Fitting a nanobody to a winged helix regulator

A lone tryptophan sits on a helix of our target, a bacterial winged helix-turn-helix transcriptional regulator. Beside it lies a leucine-rich surface bordered by arginines and glutamates.

The target sequence: MTYVSALTALADGTRRELMERLRARPHAVGELAIALRVTQPAVSQHLRVLEHARLVSMRAEGRRRIYSVSTEGLVELRRYLESFWQGVLEAFADDDPVPPAQRPPSTTRRRTTRRKPRA

The starting nanobody: QVQLAESGGGLVQPGGSLRLSCSASGGDVLILAMGWYRQAPGKQRELVASILVLLFGDTNYADSVKGRFTISRDNVEKRVYLEMNNLKPEDTAVYYCNAHSLDDKYWGQGTQVTVSS

A model of the two together, with the target as the first chain:
């Protein structure tokens, strides 16, 4: 599983809400449909997207389908996000120009300084 | 295009508290992380606090603010907050909100925090 698949699946707000609820505890499809105030087919479709991205898994319990977060997929996503933050911190340390949205109000000139990795 | 709006800055006495807020609006872009940076006159910009807003909520703090500042998020309103307690004169700076997507980074206009008797 790549982080791109997980990020694509999480671009949808409903799927992010499903993940937050499933991170708290496992849920049956019916419970999620009630909580999100959507139909069970809609929830099932979202859950299938999350399952294909390896963010959730399903266990049959009698007639119920119980969904829970997939620890494998979450560990891989977390590992990517932690690596992403490290790269971002290093880029800021190496680059004097500010992001294009707005410059900080400063009279300082350009500097080429590198932060140590322990930040 | 994502726009960041800061609020909550101002003048406060040493030992006082302020709560900064940053909201993200505009664009259809997934924000992965947000944070606060500050820059005092004559100093380099430094990271104050950051938070992984996508799911995990992990936080990171500069050593100089640990135990005094707390970053948090509101998943519903796409906001992050910086609670600043026991403020000291050396915390005086312009505070900038920052957000990261996969491909881009965004900065707010900055809000002045001044800690002075």
């Amino acid at each position: 599983m790549t982080y791109v698949s997980a990020l694509t699946a999480l671009a949808d707000g409903t799927r992010r809400e499903l993940m937050e609820r499933l991170r708290a505890r496992p849920h049956a499809v019916g419970e999620l449909a009630i909580a999100l105030r959507v139909t069970q087919p809609a929830v099932s479709q979202h859950l299938r997207v999350l399952e294909h991205a390896r963010l959730v898994s399903m266990r049959a319990e009698g007639r119920r389908r119980i969904y829970s977060v997939s620890t494998e997929g979450l560990v891989e996503l977390r590992r990517y996000l932690e690596s992403f933050w490290q790269g971002v911190l290093e880029a800021f340390a190496d680059d004097d120009p500010v992001p294009p949205a707005q410059r900080p109000p400063s009279t300082t000139r350009r500097r080429t300084t590198r932060r140590k990795p322990r930040a | 295009q994502v726009q960041l709006a800061e609020s909550g800055g101002g003048l406060v006495q040493p030992g006082g508290s302020l709560r900064l807020s940053c909201s993200a609006s505009g664009g259809d872009v997934l924000i992965l992380a947000m944070g606060w940076y500050r820059q005092a006159p004559g100093k380099q910009r430094e990271l104050v606090a950051s938070i992984l807003v996508l799911l995990f909520g992990d936080t990171n703090y500069a050593d100089s603010v640990k135990g005094r500042f707390t970053i948090s998020r509101d998943n519903v309103e796409k906001r992050v907050y910086l609670e600043m307690n026991n403020l000291k004169p050396e915390d005086t700076a312009v505070y900038y909100c920052n957000a990261h997507s996969l491909d881009d980074k965004y900065w707010g206009q900055g809000t002045q925090v001044t800690v002075s008797s």

That tryptophan is the target's Trp85, and the nanobody's CDR2 loop begins spread across it and the neighbouring leucines. Numbering runs sequentially along each chain, not by an antibody scheme. Each round mutates the incumbent, the best nanobody so far. Every structure and effect on binding here comes from computation rather than experiment.

1. What does S50F+L55I+F56Y+D58E do to CDR2? In the starting design, Ser50 touches target Trp85, Leu55 meets target Met19 and Arg23, Phe56 covers the target's leucine patch (Leu74, Leu77, Leu81), and Asp58 forms a salt bridge with target Arg78. The variant ranks worse. The binder shifts, Ile55 takes over the patch, Tyr56 moves to target Arg23, and the bridge disappears. Losing the aromatic cover and the charge pair may both matter.

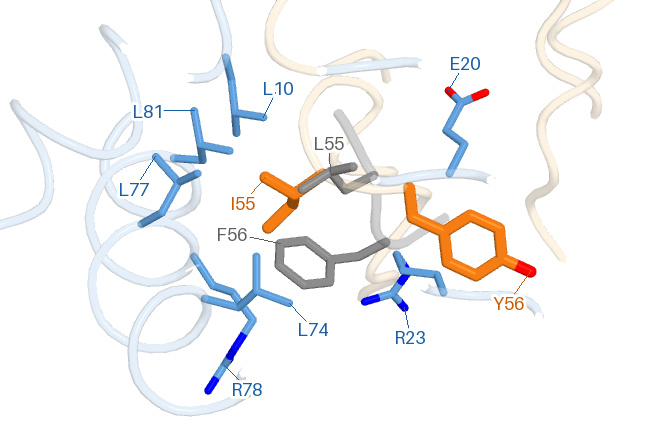
F56Y and L55I near target Arg23, Leu77 and Leu81, with old side chains gray, new ones orange and target residues blue. Each close-up shows one of several predicted models, with close polar atoms joined by dashes; some don't hold up in repeat predictions, and the text doesn't count them.

2. How does L55W+L102M fare? Leu55 rests against target Met19, and Leu102 in CDR3 against target Tyr80. This pair is predicted to bind far worse. No reliable binding geometry emerges, so contacts cannot explain why.

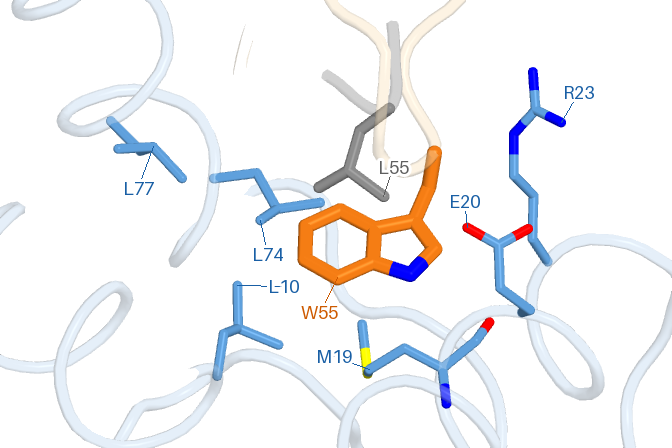
L55W beside target Met19, Arg23 and Leu74.

3. What about L55F+F56E+D58E+H100Y? The old CDR2 residues meet the target's Met19, leucine patch and Arg78, while His100 touches target Phe84 and Val88. The result is a much poorer predicted binder, with no dependable placement. Putting a charged glutamate where a ring covered leucines is one plausible cause.

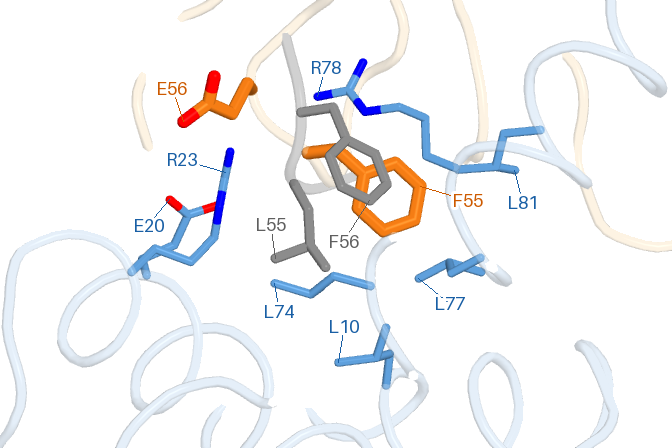
L55F and F56E, overlaid on the earlier pose, near target Leu74, Leu77 and Leu81.

4. Where does L55W+G57Y+L102M+K105I land? Leu55, Leu102 and Lys105 touch target Met19, Tyr80 and Phe92 respectively, and Gly57 has no regular partner. It ranks better and becomes the incumbent. Trp55 hydrogen-bonds to the target's Met19 backbone and spreads over its Glu20, Arg23, Val69 and Leu74. Tyr57 leans on target Arg23, Met102 reaches target Leu7, and Ile105 grazes target Val88, while binder Arg73 loses its salt bridge to target Glu20. Given round 2, the L55W+L102M pair apparently needs G57Y, K105I or both.

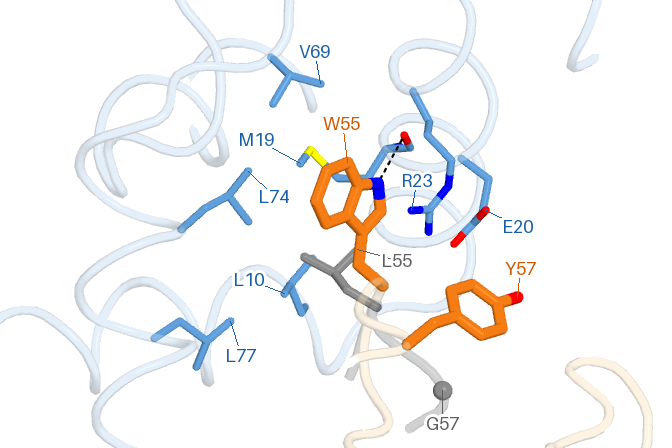
L55W and G57Y among target Met19, Arg23, Val69 and Leu74.

5. What follows from W55L+D58L? Trp55 spans the target site around Met19, and Asp58 pairs with target Arg78, though it also sits near the like-charged target Glu82. The variant is expected to be a far weaker binder. Leu55 keeps only target Met19, Leu58 finds no lasting partner, and Phe56 slips off target Leu77 and Arg78. These losses probably outweigh any relief from repulsion.

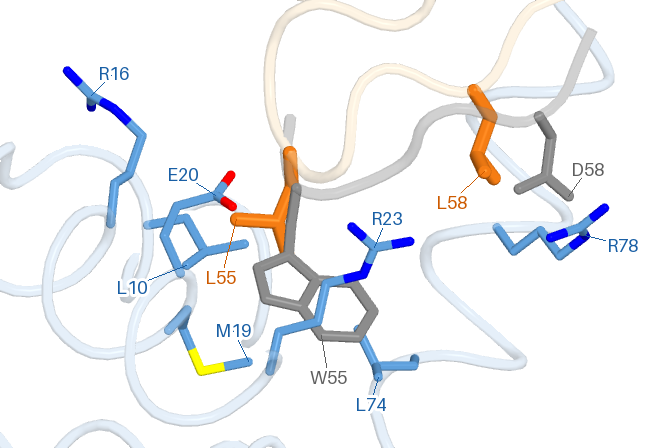
W55L and D58L with target Met19, Arg23 and Arg78.

6. What happens with the glycines of L52G+Y106G? Leu52 lies against target Leu81 and Trp85, whereas Tyr106 has no consistent target contact. The design ranks far worse and cannot be placed reliably. Glycine removes packing surface and loosens the backbone, which could unsettle either loop.

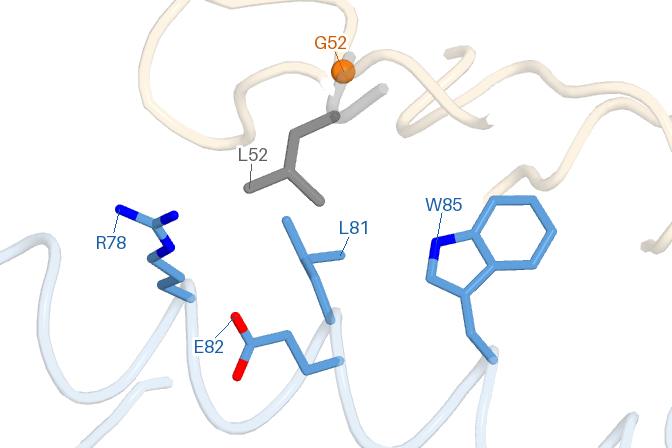
L52G near target Leu81 and Trp85.

7. How does S50V+L52F+N98L+D104E compare? Ser50 hydrogen-bonds to target Trp85, which Leu52 also touches; Asn98 has no stable partner, and Asp104 skims target Ala101. Predicted binding is much worse. Val50 and Leu98 contact target Trp85, and Phe52 meets target Arg78 and Leu81. However, Trp55 loses its hydrogen bond to target Met19, and Phe56 leaves target Leu77 and Leu81, suggesting that the added bulk displaces CDR2.

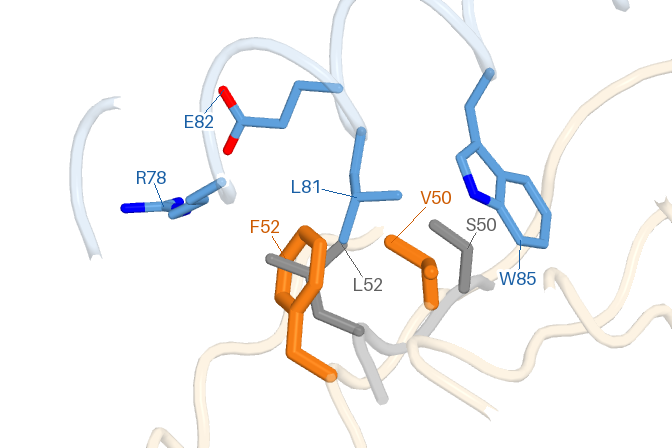
L52F and S50V beside target Arg78, Leu81 and Trp85.

8. What is the effect of I51A+Y57D+D104V+I105T? Tyr57 rests on target Arg23, while the other three only brush the target. The set is predicted to be strongly deleterious, and no trustworthy pose results. Losing the tyrosine ring might contribute, as might trimming Ile51, which usually supports a nanobody's fold.

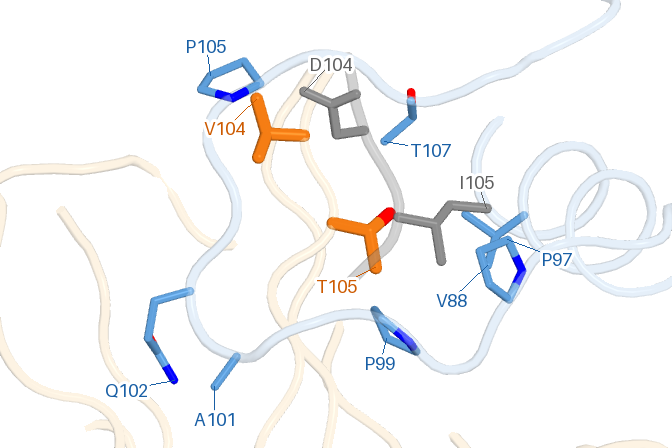
I105T and D104V near target Val88, Pro99 and Ala101.

9. Does A33G+I105L change anything? In the incumbent, Ala33 has no persistent contact and Ile105 just reaches target Val88. The variant is a better predicted binder and takes over as incumbent. Leu105 settles against target Gln102, Gly33 grazes target Trp85, and framework residues Tyr37 and Leu47 close onto that tryptophan, although Ser50 loses its hydrogen bond. Removing a methyl group may allow this repacking, but neither mutation is tested alone.

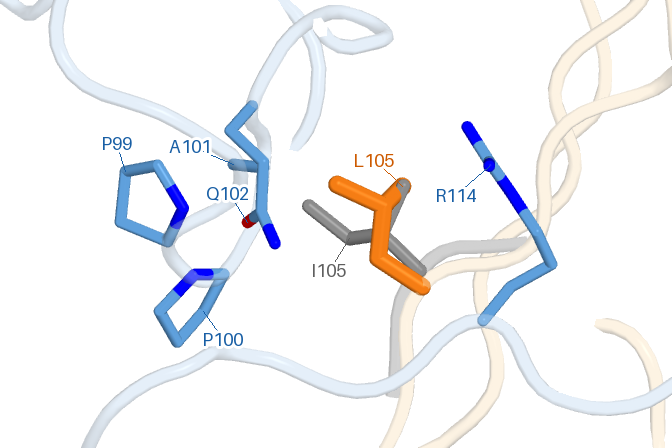
I105L near target Ala101 and Gln102, with the old binder overlaid on the new pose.

10. What comes of W55L+Y57G+H100G+L105K? Trp55 and Tyr57 share target Arg23, His100 touches target Phe84 and Trp85, and Leu105 meets target Gln102. This combination ranks far worse. Leu55 stays by target Met19 and Lys105 gains a salt bridge to target Asp95, but the glycines touch little. The new charge pair seemingly cannot replace the lost rings.

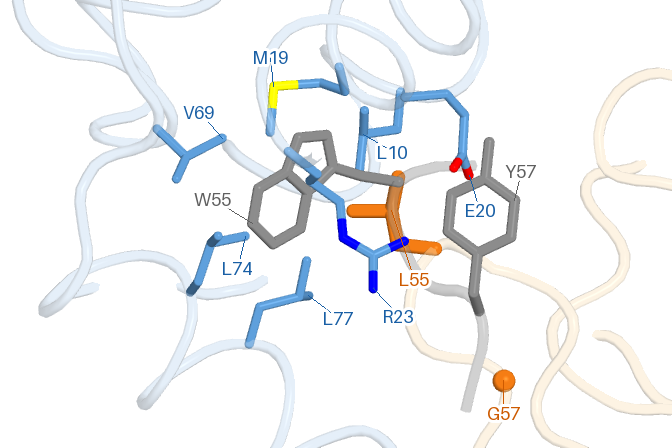
W55L and Y57G with target Met19, Arg23 and Val69.

11. And W55L+F56I+M102L+L105K? Trp55 and Phe56 cover the target's Met19 site and leucine patch, Met102 skims target Leu7 and Tyr80, and Leu105 touches target Gln102. A much weaker binder is expected. Leu102 finds target Tyr80 and Lys105 pairs with target Asp95, but Leu55 misses target Arg23 and Val69, and Ile56 misses target Leu74 and Leu81. Thinner CDR2 packing is a likely cost.

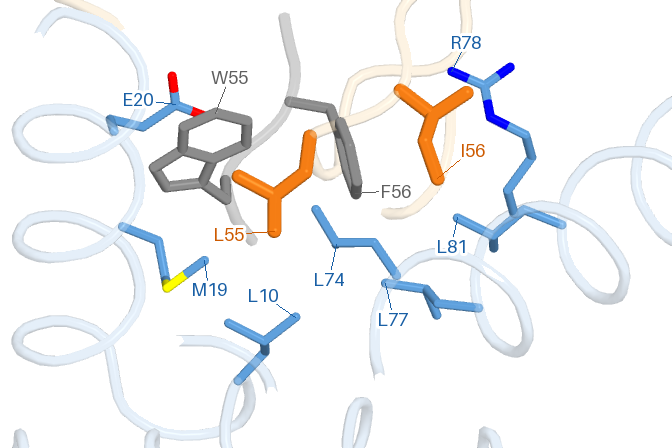
W55L and F56I among target Met19, Leu74, Leu77 and Leu81.

12. How does S50W+L105I turn out? Ser50 adjoins target Trp85, and Leu105 adjoins target Gln102. The pair is predicted to be neutral, so the incumbent stays. Trp50 adds contact with target Glu82 while Ile105 loses its hold, perhaps an even trade.

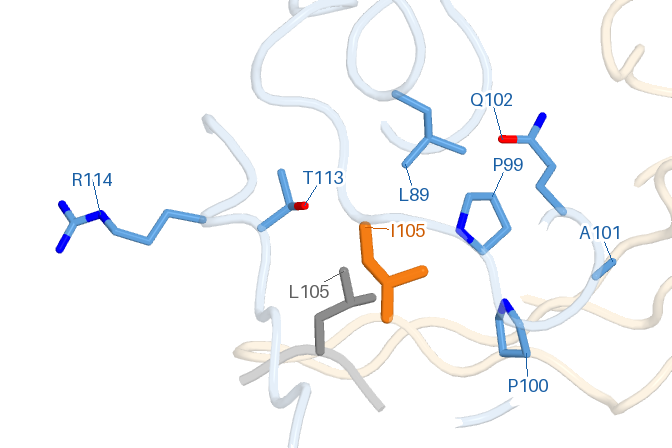
L105I beside target Pro99, Ala101 and Gln102.

13. What does N98R+Y106P bring? Asn98 lightly touches target Trp85, and Tyr106 has no regular target partner. The variant ranks far worse, with its placement uncertain. Lost contacts hardly explain this; a bulky charge or a backbone-constraining proline may distort CDR3.

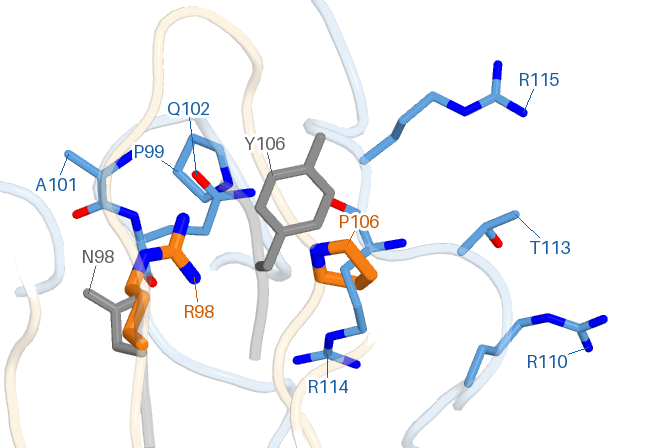
N98R and Y106P, overlaid on the earlier pose, near target Pro99, Gln102 and Arg114.

14. Where does W55R+Y106E rank? Trp55 sits among target Met19, Arg23, Val69 and Leu74, while Tyr106 makes no lasting contact. It is predicted to bind far worse, and no convincing pose forms. Arginine plausibly suits neither the hydrophobic site nor its positive neighbour, though Y106E could also contribute.

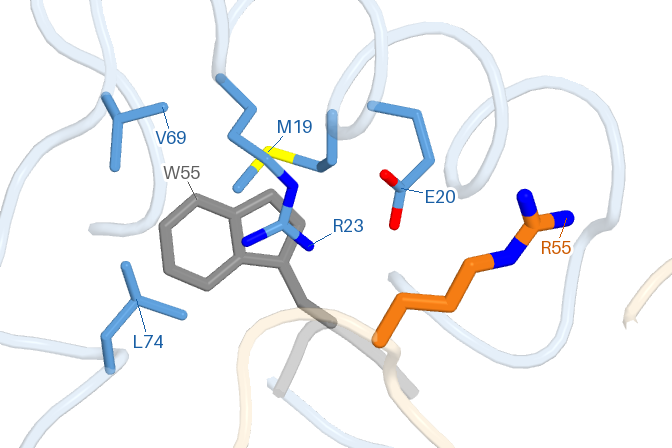
W55R, overlaid on the earlier pose, with target Met19, Arg23 and Val69.

15. What about G33A+S50W? Both old residues lie by target Trp85, with Gly33 only just in contact. The design ranks about the same, and the incumbent is kept. Ala33 reaches target Phe84 and Trp50 touches target Glu82 and Trp85, while binder Leu32 leaves target Tyr80. Together with round 12, this suggests that position 50 has room for a large ring.

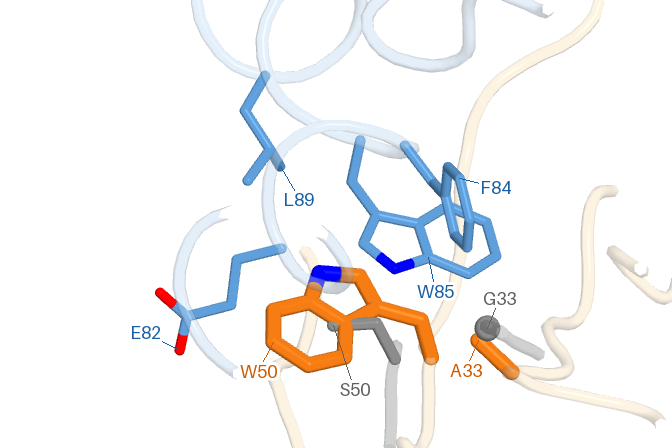
S50W and G33A near target Glu82, Phe84 and Trp85.

16. How does L52F+L105M do? Leu52 contacts target Leu81 and Glu82, and Leu105 contacts target Gln102. This is a far poorer predicted binder. Phe52 keeps those partners and adds target Trp85, while Met105 only brushes target Gln102 and Arg103. The contacts do not readily explain so large a drop, though Phe52 also features in round 7.

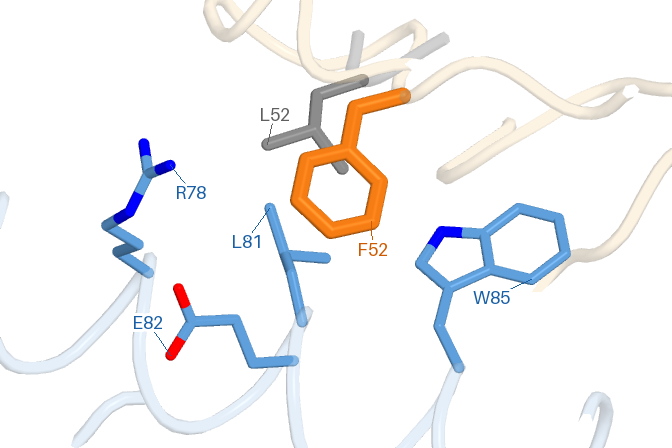
L52F beside target Leu81, Glu82 and Trp85.

17. What results from V53A+W55L+H100R+L105K? Val53 grazes target Leu81, Trp55 occupies the target's Met19 site, His100 meets target Phe84 and Trp85, and Leu105 meets target Gln102. The variant ranks worse. Arg100 keeps the histidine's partners and Ala53 and Lys105 touch little, while Leu55 lacks the hydrogen bond to target Met19 and the reach to target Val69 and Leu74. Those losses may account for the decline.

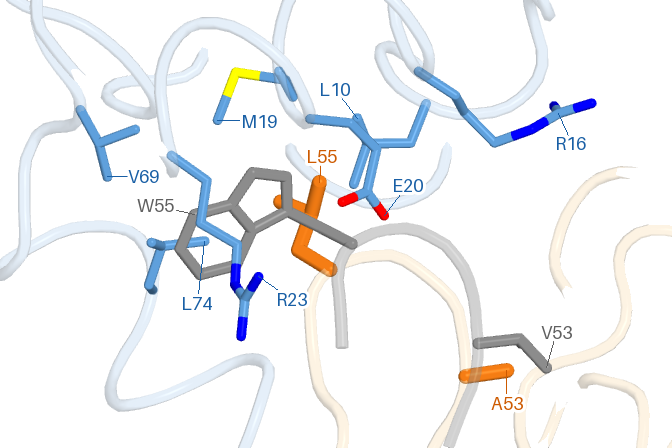
W55L and V53A with target Leu10, Met19 and Val69.

18. What does W55L+H100G do? Trp55 hydrogen-bonds to target Met19, and His100 lies against target Phe84 and Trp85. The pair is predicted to be highly deleterious. Leu55 touches only target Leu10 and Met19, Gly100 scarcely reaches the target, and binder Tyr37 leaves target Trp85. Shrinking both side chains probably loosens separate parts of the interface at once.

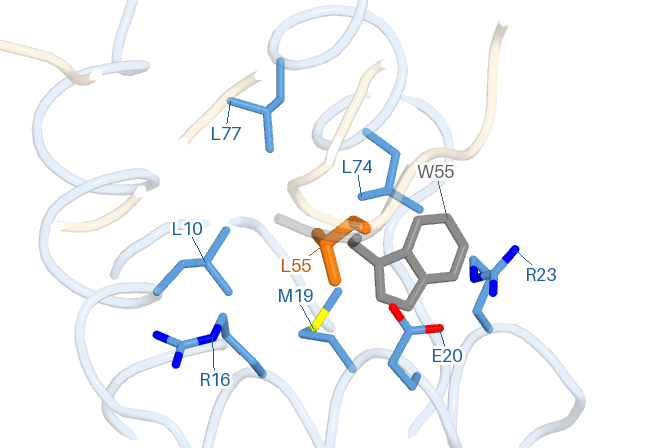
W55L near target Leu10, Met19 and Arg23.

The best design overall is the incumbent from round 9, carrying A33G+L55W+G57Y+L102M+K105L relative to the start. It ranks far better than the starting nanobody, although confidence in its predicted interface is only moderate.

Its sequence: QVQLAESGGGLVQPGGSLRLSCSASGGDVLILGMGWYRQAPGKQRELVASILVLWFYDTNYADSVKGRFTISRDNVEKRVYLEMNNLKPEDTAVYYCNAHSMDDLYWGQGTQVTVSS

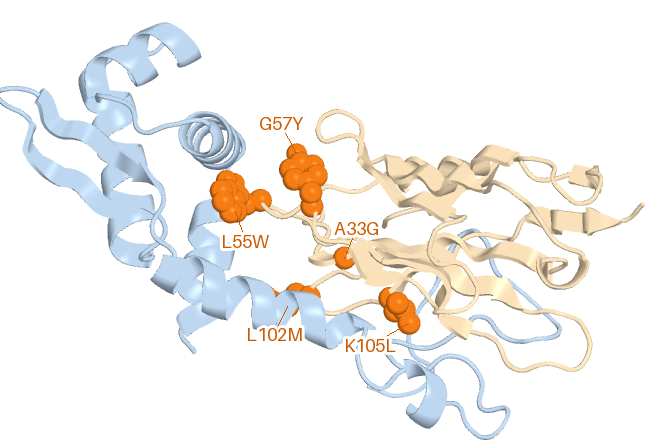
The final complex, with the target pale blue, the binder pale orange and side chains that differ from the start as orange spheres.

Against this target, the predictions favor an aromatic CDR2. Binder Trp55 offers both a broad hydrophobic face and a hydrogen bond to the target's Met19 backbone, though its benefit appears only in combination with other mutations. Phe56 covers the target's leucine patch, Tyr57 lies against target Arg23, and Asp58 supplies a negative partner for target Arg78.

Around that core, the favored design sets binder Leu32, Leu52 and Leu54 against target Leu81, and surrounds target Trp85 with Tyr37, Leu47, Ser50 and His100. It has a small residue at binder position 33 and a leucine at 105, while position 50 appears to tolerate tryptophan as well as serine.

The predictions disfavor variants that shrink or charge binder positions 55 to 57, replace Asp58, put glycine or phenylalanine at 52, or strip position 100 to glycine. Variants replacing binder Tyr106 also rank far worse, despite its lack of steady target contact. All of these mutations come in combinations, so each warning is an inference from the pattern.